Nanobody variants against a gammaproteobacterial immunity protein

The target was an immunity protein from Gammaproteobacteria.

Target sequence: MIDFKAMIEKERVYDVVSFFAGCTKGIGYPQLDNFFVRYRFNVVSNGELSKVFDEMLRDGVVNFGNKMLVIKGPNWKEPKFVTEKKYGIS

Starting nanobody, numbered sequentially along the chain: EVQLVESGGGLVQPGGSLTLSCAASGFPLSNALMAWYRQAPGKKRELVAFILISGGTNYMDSVKGRFTISRDNAKNSVYLQMNSLRAEDTAVYYCAARDFRRPAESWGQGTLVTVSS

The two are predicted to dock like this:
Amino acid sequence: MIDFKAMIEKERVYDVVSFFAGCTKGIGYPQLDNFFVRYRFNVVSNGELSKVFDEMLRDGVVNFGNKMLVIKGPNWKEPKFVTEKKYGIS
Amino acid sequence: EVQLVESGGGLVQPGGSLTLSCAASGFPLSNALMAWYRQAPGKKRELVAFILISGGTNYMDSVKGRFTISRDNAKNSVYLQMNSLRAEDTAVYYCAARDFRRPAESWGQGTLVTVSS
């Protein structure tokens, strides 16, 4: 079971977005937004989430796939906390 | 009080065009993730298009190239231009918003689009 609260509170917004884009099916942007609303609202309300996401999209780190899901882009890299299997990631 | 009011729905023949409007009050649209959803009778509501706070847009696959979402921050309104309409586009269309300063989404009442010969 992944500890989403700890992950979202402790990791860079960039790396959390990368994690969700790298999940098997990716994530819908409204759902991604709601994860941050729930666990770290300040990065939503200060505009950081939308700024970071736009940069990641422009830089090819993430992309939009089928059904408007946020998925890996051609420049995607696995975040360190995923490689280290933190927060209950297998 | 946050309100979203959709308009512009109606009856149109296949291949025709409609423009849906969503007028927002109680928050500036420049602060919000804006989306259009649709729901056909007996079906689940589905995301049609969205526009990010930054202005980036995306669309469901079946409407790409036919529909355009746009935003006019001065009029506090979002639009969905629908071209080359097909029978399968028949649905109630809903505008939805999430102002980044508020945790809750807001929804309009919906506007009916019927594509029929």
């Amino acid at each position: 079971m992944i500890d989403f609260k700890a992950m979202i509170e402790k990791e860079r917004v960039y790396d959390v977005v990368s994690f969700f884009a790298g999940c098997t099916k990716g994530i819908g942007y409204p759902q991604l937004d709601n994860f941050f609303v729930r666990y770290r609202f300040n990065v939503v309300s200060n505009g950081e989430l939308s700024k970071v996401f736009d940069e990641m999209l422009r830089d090819g780190v993430v992309n939009f796939g089928n059904k408007m899901l946020v998925i890996k882009g051609p420049n995607w890299k696995e975040p360190k906390f995923v490689t280290e299997k933190k927060y209950g990631i297998s | 009080e946050v309100q979203l009011v959709e308009s512009g729905g109606g009856l149109v023949q296949p291949g025709g065009s409609l423009t849906l409007s969503c007028a927002a009050s109680g928050f500036p649209l420049s602060n919000a993730l804006m989306a259009w959803y649709r729901q056909a009778p007996g079906k689940k509501r589905e995301l049609v298009a969205f526009i990010l706070i930054s202005g980036g847009t995306n669309y469901m696959d079946s409407v790409k190239g036919r529909f355009t979402i746009s935003r006019d921050n001065a009029k506090n309104s979002v639009y969905l231009q629908m071209n080359s309409l097909r029978a399968e586009d028949t649905a109630v269309y809903y505008c939805a918003a999430r102002d980044f300063r508020r945790p809750a989404e807001s929804w309009g009442q919906g506007t009916l689009v019927t594509v029929s010969s």

Every structure and effect reported here came from computational prediction of the interface, and none was measured.

The first design made the change Ile53→His in the binder's CDR2, where isoleucine only grazed the target's Ser50. The predicted effect was unfavorable relative to the starting nanobody, which remained the reference. The variant could not be placed reliably on the target, and so faint an original contact did not explain the loss.

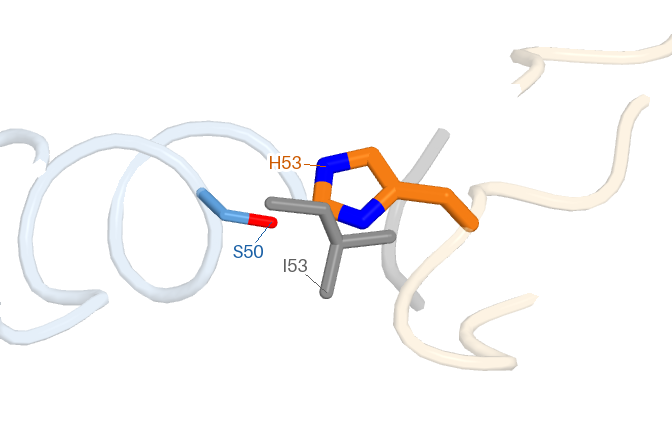
Ile53→His beside target Ser50, with the old side chain gray, the new one orange and the target blue. Dashes in these pictures mark polar contacts in a single prediction; the text goes by what most predictions agree on, which may be fewer bonds.

Pro103→Gly changed a CDR3 residue that rested against the target's Phe41. This was predicted to be a far poorer binder than the reference. No dependable pose emerged. Glycine removes the proline ring and frees the backbone, so both a nonpolar contact and the loop's shape may have suffered.

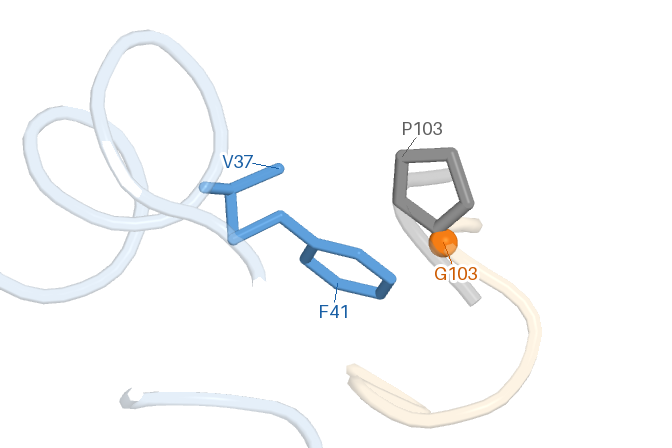
Pro103→Gly laid onto the reference pose, with target Val37 and Phe41.

Arg101→Trp replaced a CDR3 arginine that brushed the target's Phe41 and Ser45. The change made predicted binding weaker. The binding geometry was uncertain, leaving no evidence that the indole ring could make use of the nearby phenylalanine.

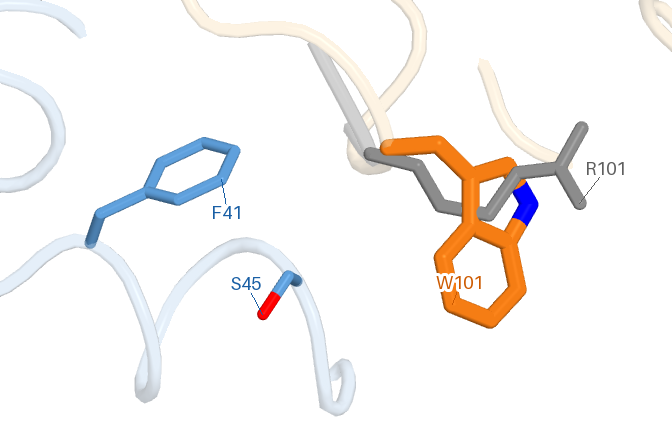
Arg101→Trp with target Phe41 and Ser45.

Phe100→Trp enlarged a CDR3 ring that lay against the target's Val44 and Ser45. In the prediction, this variant performed far worse than the reference. It found no convincing position on the target, possibly because the larger ring did not fit against that helical stretch.

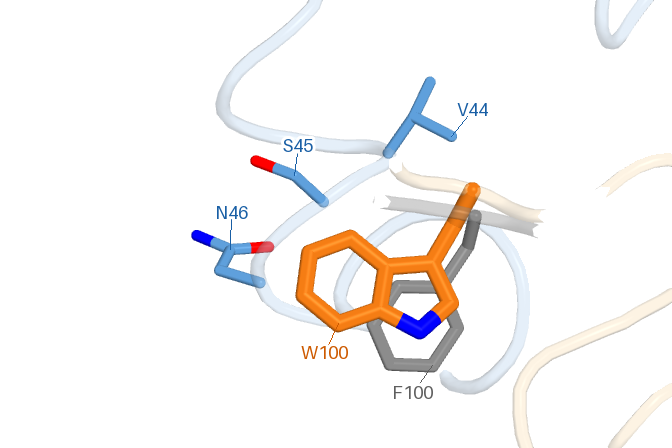
Phe100→Trp laid onto the reference pose, with target Val44, Ser45 and Asn46.

Arg101→Ile put a branched, nonpolar side chain where arginine lightly touched the target's Phe41 and Ser45. With it, the binder was expected to bind less avidly. The pose was again unreliable. Two different hydrophobic replacements had now fallen short, suggesting that arginine's charge or polarity was useful despite its sparse contacts.

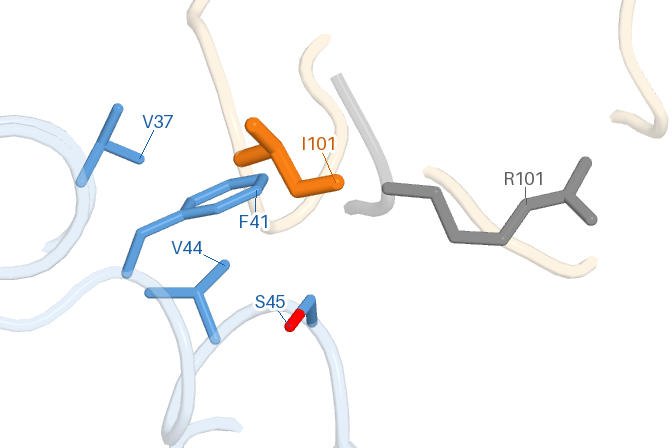
Arg101→Ile laid onto the reference pose, with target Val37, Phe41, Val44 and Ser45.

Arg102→Leu altered the next CDR3 arginine, which made only glancing contact with the target's Phe41. Carrying it, the binder was greatly impaired in modelled binding. No trustworthy complex was obtained, and the old contact was too slight to account for the drop.

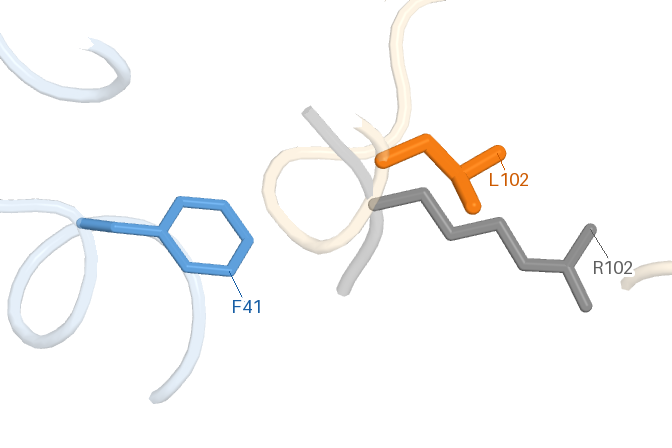
Arg102→Leu laid onto the reference pose, with target Phe41.

The next design combined Leu33→Arg in CDR1 with Ser54→Tyr in CDR2. The leucine had packed against the target's Tyr29 and Pro30, and the serine had hydrogen-bonded to the target's Asp54. The predicted effect was strongly favorable, and this design became the reference.

The binder's Arg33 kept contact with target Tyr29 and formed a salt bridge with target Asp33, while its Tyr54 lay across target Ser50, Lys51 and Asp54. Elsewhere, binder Arg98 lost contact with target Val37, and binder Phe100 with target Val44. The new charge pair and broader packing plausibly outweighed those losses, although this design could not separate the two changes.

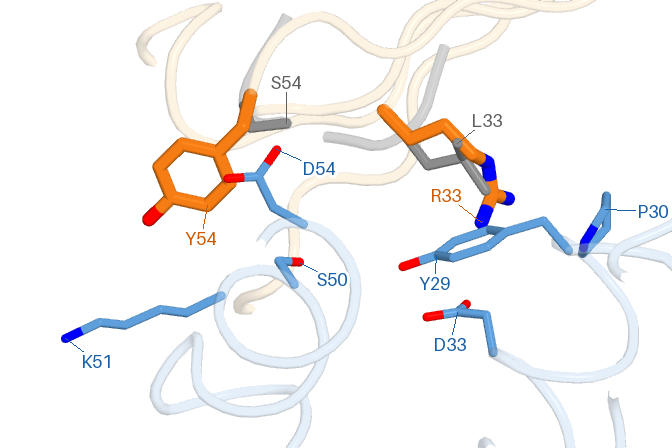
Leu33→Arg and Ser54→Tyr with target Tyr29, Pro30, Asp33, Ser50, Lys51 and Asp54.

Tyr54→Asp exchanged the ring covering the target's Ser50, Lys51 and Asp54 for a short acidic side chain. The prediction pointed to a much poorer binder than the reference. No clear pose was found. The change probably gave up packing while bringing a negative charge close to the target's own Asp54.

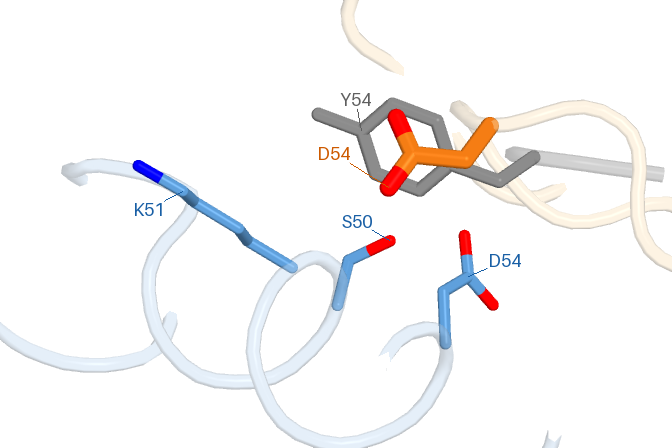
Tyr54→Asp with target Ser50, Lys51 and Asp54.

Phe100→Gln replaced the CDR3 phenylalanine, which in this reference sat against the target's Ser45 and Gly47. The change made computed binding stronger and was carried forward. Glutamine packed against target Val44, and the binder's Ile53 settled onto target Ser50. A slimmer, flexible, polar side chain may suit this partly polar surface better than a ring, consistent with the earlier tryptophan result.

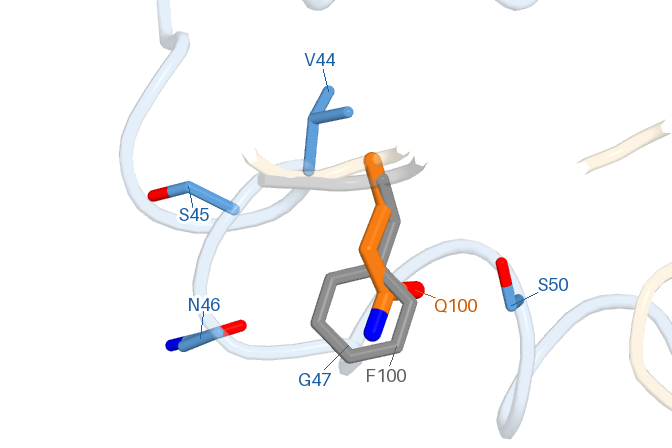
Phe100→Gln with target Val44, Ser45, Asn46, Gly47 and Ser50.

Asn58→Phe put an aromatic ring in CDR2 where asparagine met the target's Phe64 and Met68. Against the target, the variant was predicted to perform far worse than the reference. The ring kept both contacts and also reached target Leu57, but the binder's Phe50 lost its contact with target Phe64. The added bulk may have disturbed packing that was worth more than the new contact.

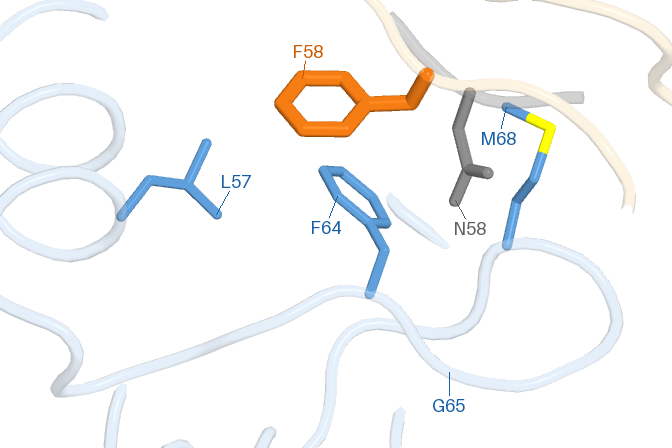
Asn58→Phe with target Leu57, Phe64, Gly65 and Met68.

Leu52→Asp and Ile53→Leu were made together in CDR2. Leu52 had rested on the target's Tyr29 and Phe53, and Ile53 on its Ser50. With both changes, the binder was expected to bind much less avidly. It could not be positioned with confidence. Placing a charge against two aromatic rings seemed the likelier cause, but neither change was tested alone.

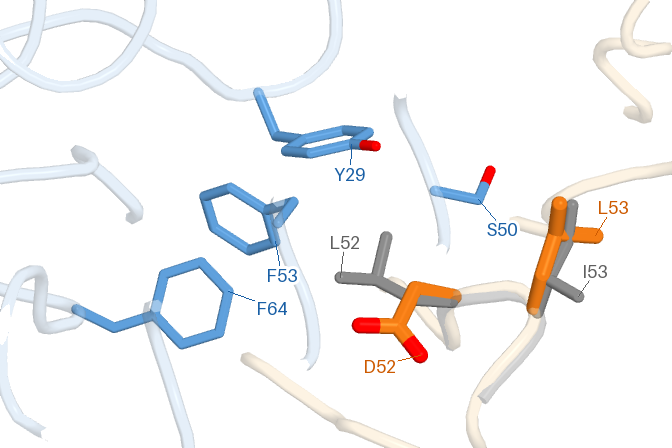
Leu52→Asp and Ile53→Leu laid onto the reference pose, with target Tyr29, Ser50, Phe53 and Phe64.

Gly56→Ala added a methyl group at a CDR2 position that had no consistent contact with the target. Carrying it, the binder was improved in predicted binding and became the new reference. Alanine just reached the target's Leu57 and Phe64. It may have helped by covering a little nonpolar surface or by restricting the loop's backbone.

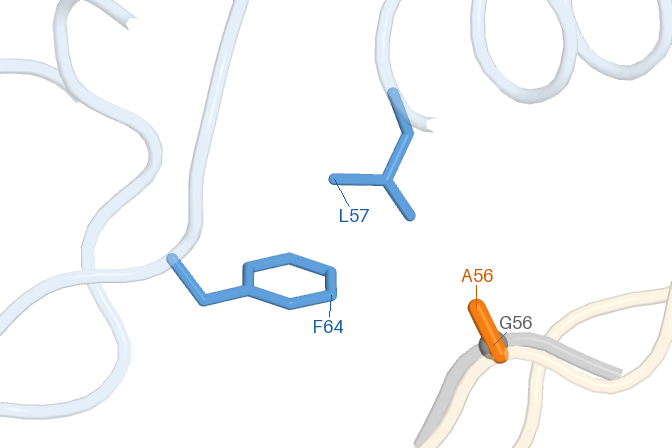
Gly56→Ala with target Leu57 and Phe64.

Arg33→His replaced the CDR1 arginine that packed against the target's Tyr29 and Pro30 and paired with its Asp33. The computed effect was unfavorable. Histidine stayed against target Tyr29 and hydrogen-bonded to both it and target Ser50, but the salt bridge was gone. Binder Arg98 gained packing against target Asp33, while binder Phe50, Ile53 and Gln100 lost theirs against target Tyr29, Ser50 and Val44, respectively. The hydrogen bonds of a shorter, mostly neutral side chain apparently did not make up for these losses.

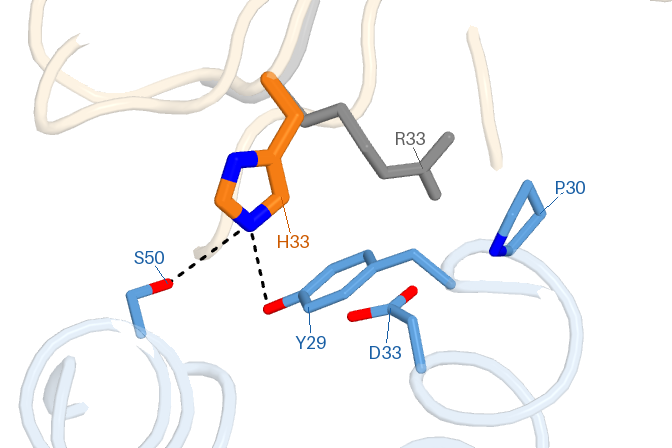
Arg33→His with target Tyr29, Pro30, Asp33 and Ser50.

Arg33→His was then paired with Asn58→Tyr, altering both the arginine bridged to target Asp33 and the asparagine against target Phe64 and Met68. This was predicted to be a far poorer binder than the reference. Histidine packed against target Tyr29 and Asp33. Tyrosine kept the asparagine's contacts and hydrogen-bonded to the backbone of target Gly65, while binder Phe50 left target Phe64 and Met68 and picked up Pro30. The drop exceeded that for histidine alone, again suggesting that a ring at binder position 58 disrupted the packing of Phe50.

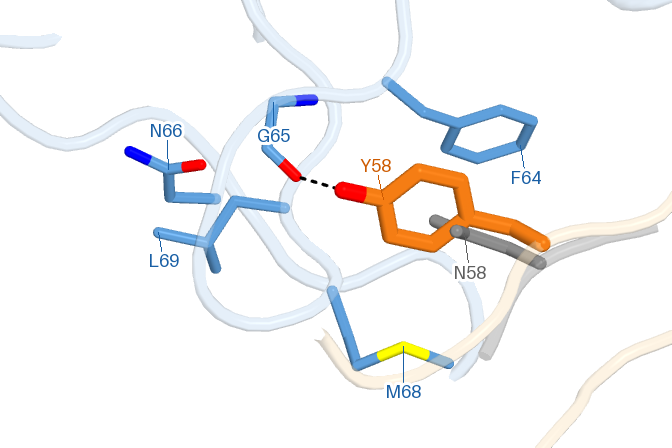
Asn58→Tyr with target Phe64, Gly65, Asn66, Met68 and Leu69.

Asn58→Ala shortened the side chain facing the target's Phe64 and Met68. The change left predicted binding about the same, and the reference kept asparagine. Alanine maintained both contacts, so the position seemed to depend more on modest size than on the amide group.

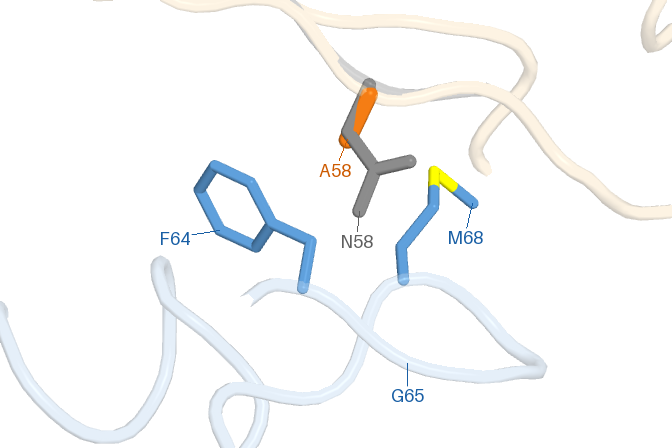
Asn58→Ala with target Phe64, Gly65 and Met68.

Arg33→Leu and Tyr54→Leu were introduced together. The arginine had engaged target Tyr29, Pro30 and Asp33, and the tyrosine target Ser50, Lys51 and Asp54. As modelled, the variant performed worse than the reference. Binder Leu33 touched target Tyr29 and Asp33 without a salt bridge, and binder Leu54 touched target Ser50 and Asp54. The binder's Gln100 also lost its packing against target Val44 and a hydrogen bond to target Ser50. The missing charge pair was a plausible cause, though this design alone could not establish it.

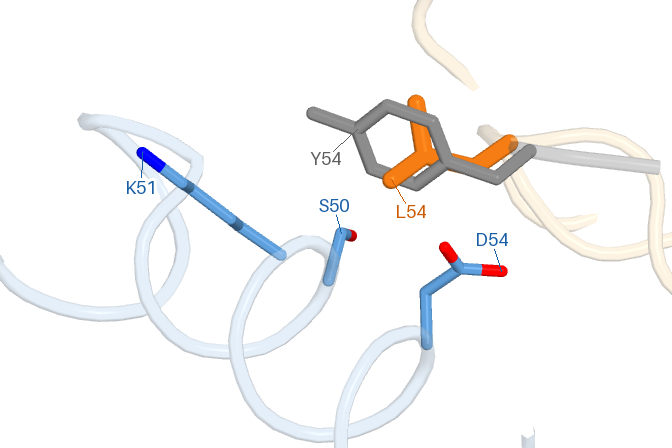
Tyr54→Leu with target Ser50, Lys51 and Asp54.

Ala56→Trp placed a large ring where alanine skimmed the target's Leu57 and Phe64. With it, the binder was expected to bind much as before, and alanine was retained. Tryptophan packed against target Leu57 and Arg58 and hydrogen-bonded to target Asp54, while binder Gln100 lost its hydrogen bond to target Ser50. The position appeared to have room for bulk, but the extra contacts brought no net gain.

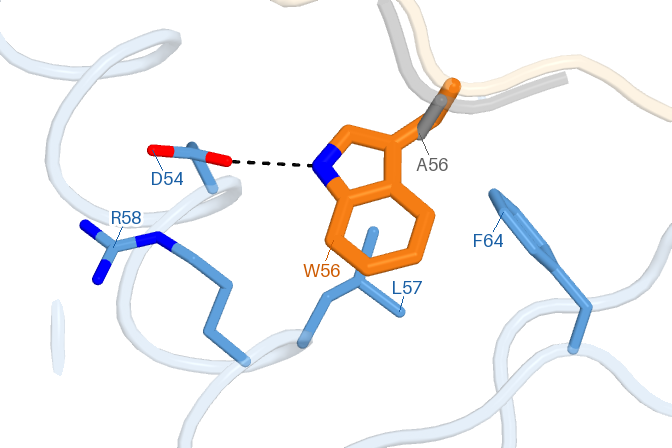
Ala56→Trp with target Asp54, Leu57, Arg58 and Phe64.

Tyr54→Leu was made alone, replacing the ring across the target's Ser50, Lys51 and Asp54. Carrying it, the binder was essentially unchanged in predicted binding, and the reference stood. Leucine packed only against target Asp54, and the hydrogen bond from binder Gln100 to target Ser50 was lost. Since leucine was tolerated here, the decline of the double leucine design most likely came from removing the binder's Arg33.

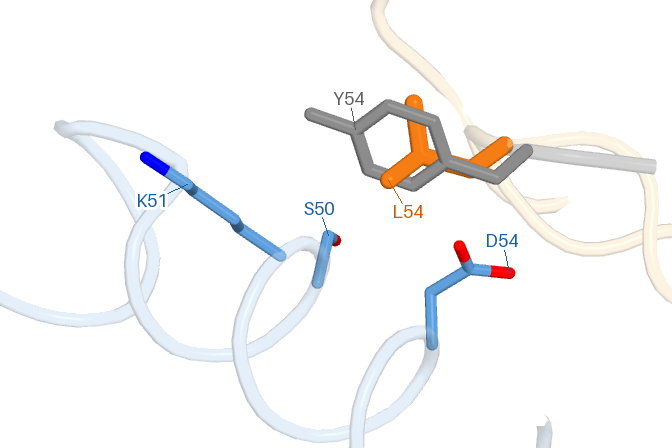
Tyr54→Leu with target Ser50, Lys51 and Asp54.

The best design overall carried Leu33→Arg, Ser54→Tyr, Gly56→Ala and Phe100→Gln. It was predicted to bind far better than the starting nanobody, with a confidently modelled interface.

Final sequence: EVQLVESGGGLVQPGGSLTLSCAASGFPLSNARMAWYRQAPGKKRELVAFILIYGATNYMDSVKGRFTISRDNAKNSVYLQMNSLRAEDTAVYYCAARDQRRPAESWGQGTLVTVSS

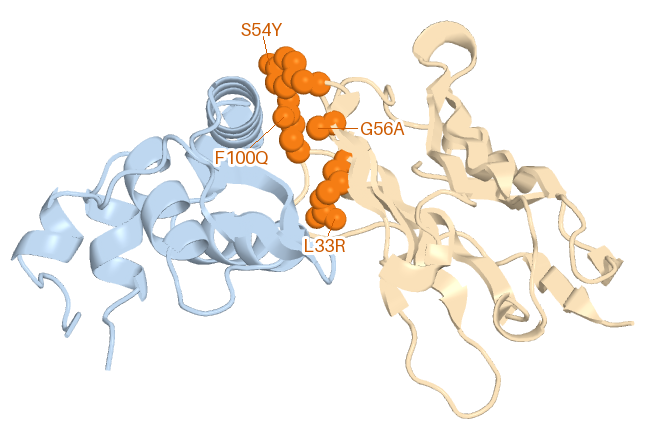
The final complex, with the target pale blue, the binder pale orange and the side chains that differ from the start as orange spheres.

The predictions favored a binder that paired positive charge with the target's Asp33 and covered the nearby nonpolar surface. Binder Arg33 and Arg98 supplied the salt bridges, and arginine was preferred to histidine or leucine at position 33. Binder Phe50 lay against target Tyr29, Phe64 and Met68, and binder Leu52 against target Tyr29 and Phe53. From the framework, Leu47 touched target Met68 and Asp61 hydrogen-bonded to the backbone of target Lys67. The roles of Leu47, Phe50, Asp61 and Arg98 rested on modelled contacts alone, since none was varied.

In CDR2, the predictions favored isoleucine at 53, a sizeable uncharged residue such as tyrosine or leucine at 54, alanine or tryptophan over glycine at 56, and a small residue such as asparagine or alanine at 58. In CDR3, they favored glutamine at 100, facing target Val44 and Ser50, arginines at 101 and 102, and proline at 103 against target Phe41. They argued against aspartate at binder position 54 and probably 52, histidine at 53, aromatic rings at 58 and 100, hydrophobic replacements at 101 and 102, and glycine at 103. Added contacts were no assurance of better predicted binding, particularly when they came at the expense of existing ones.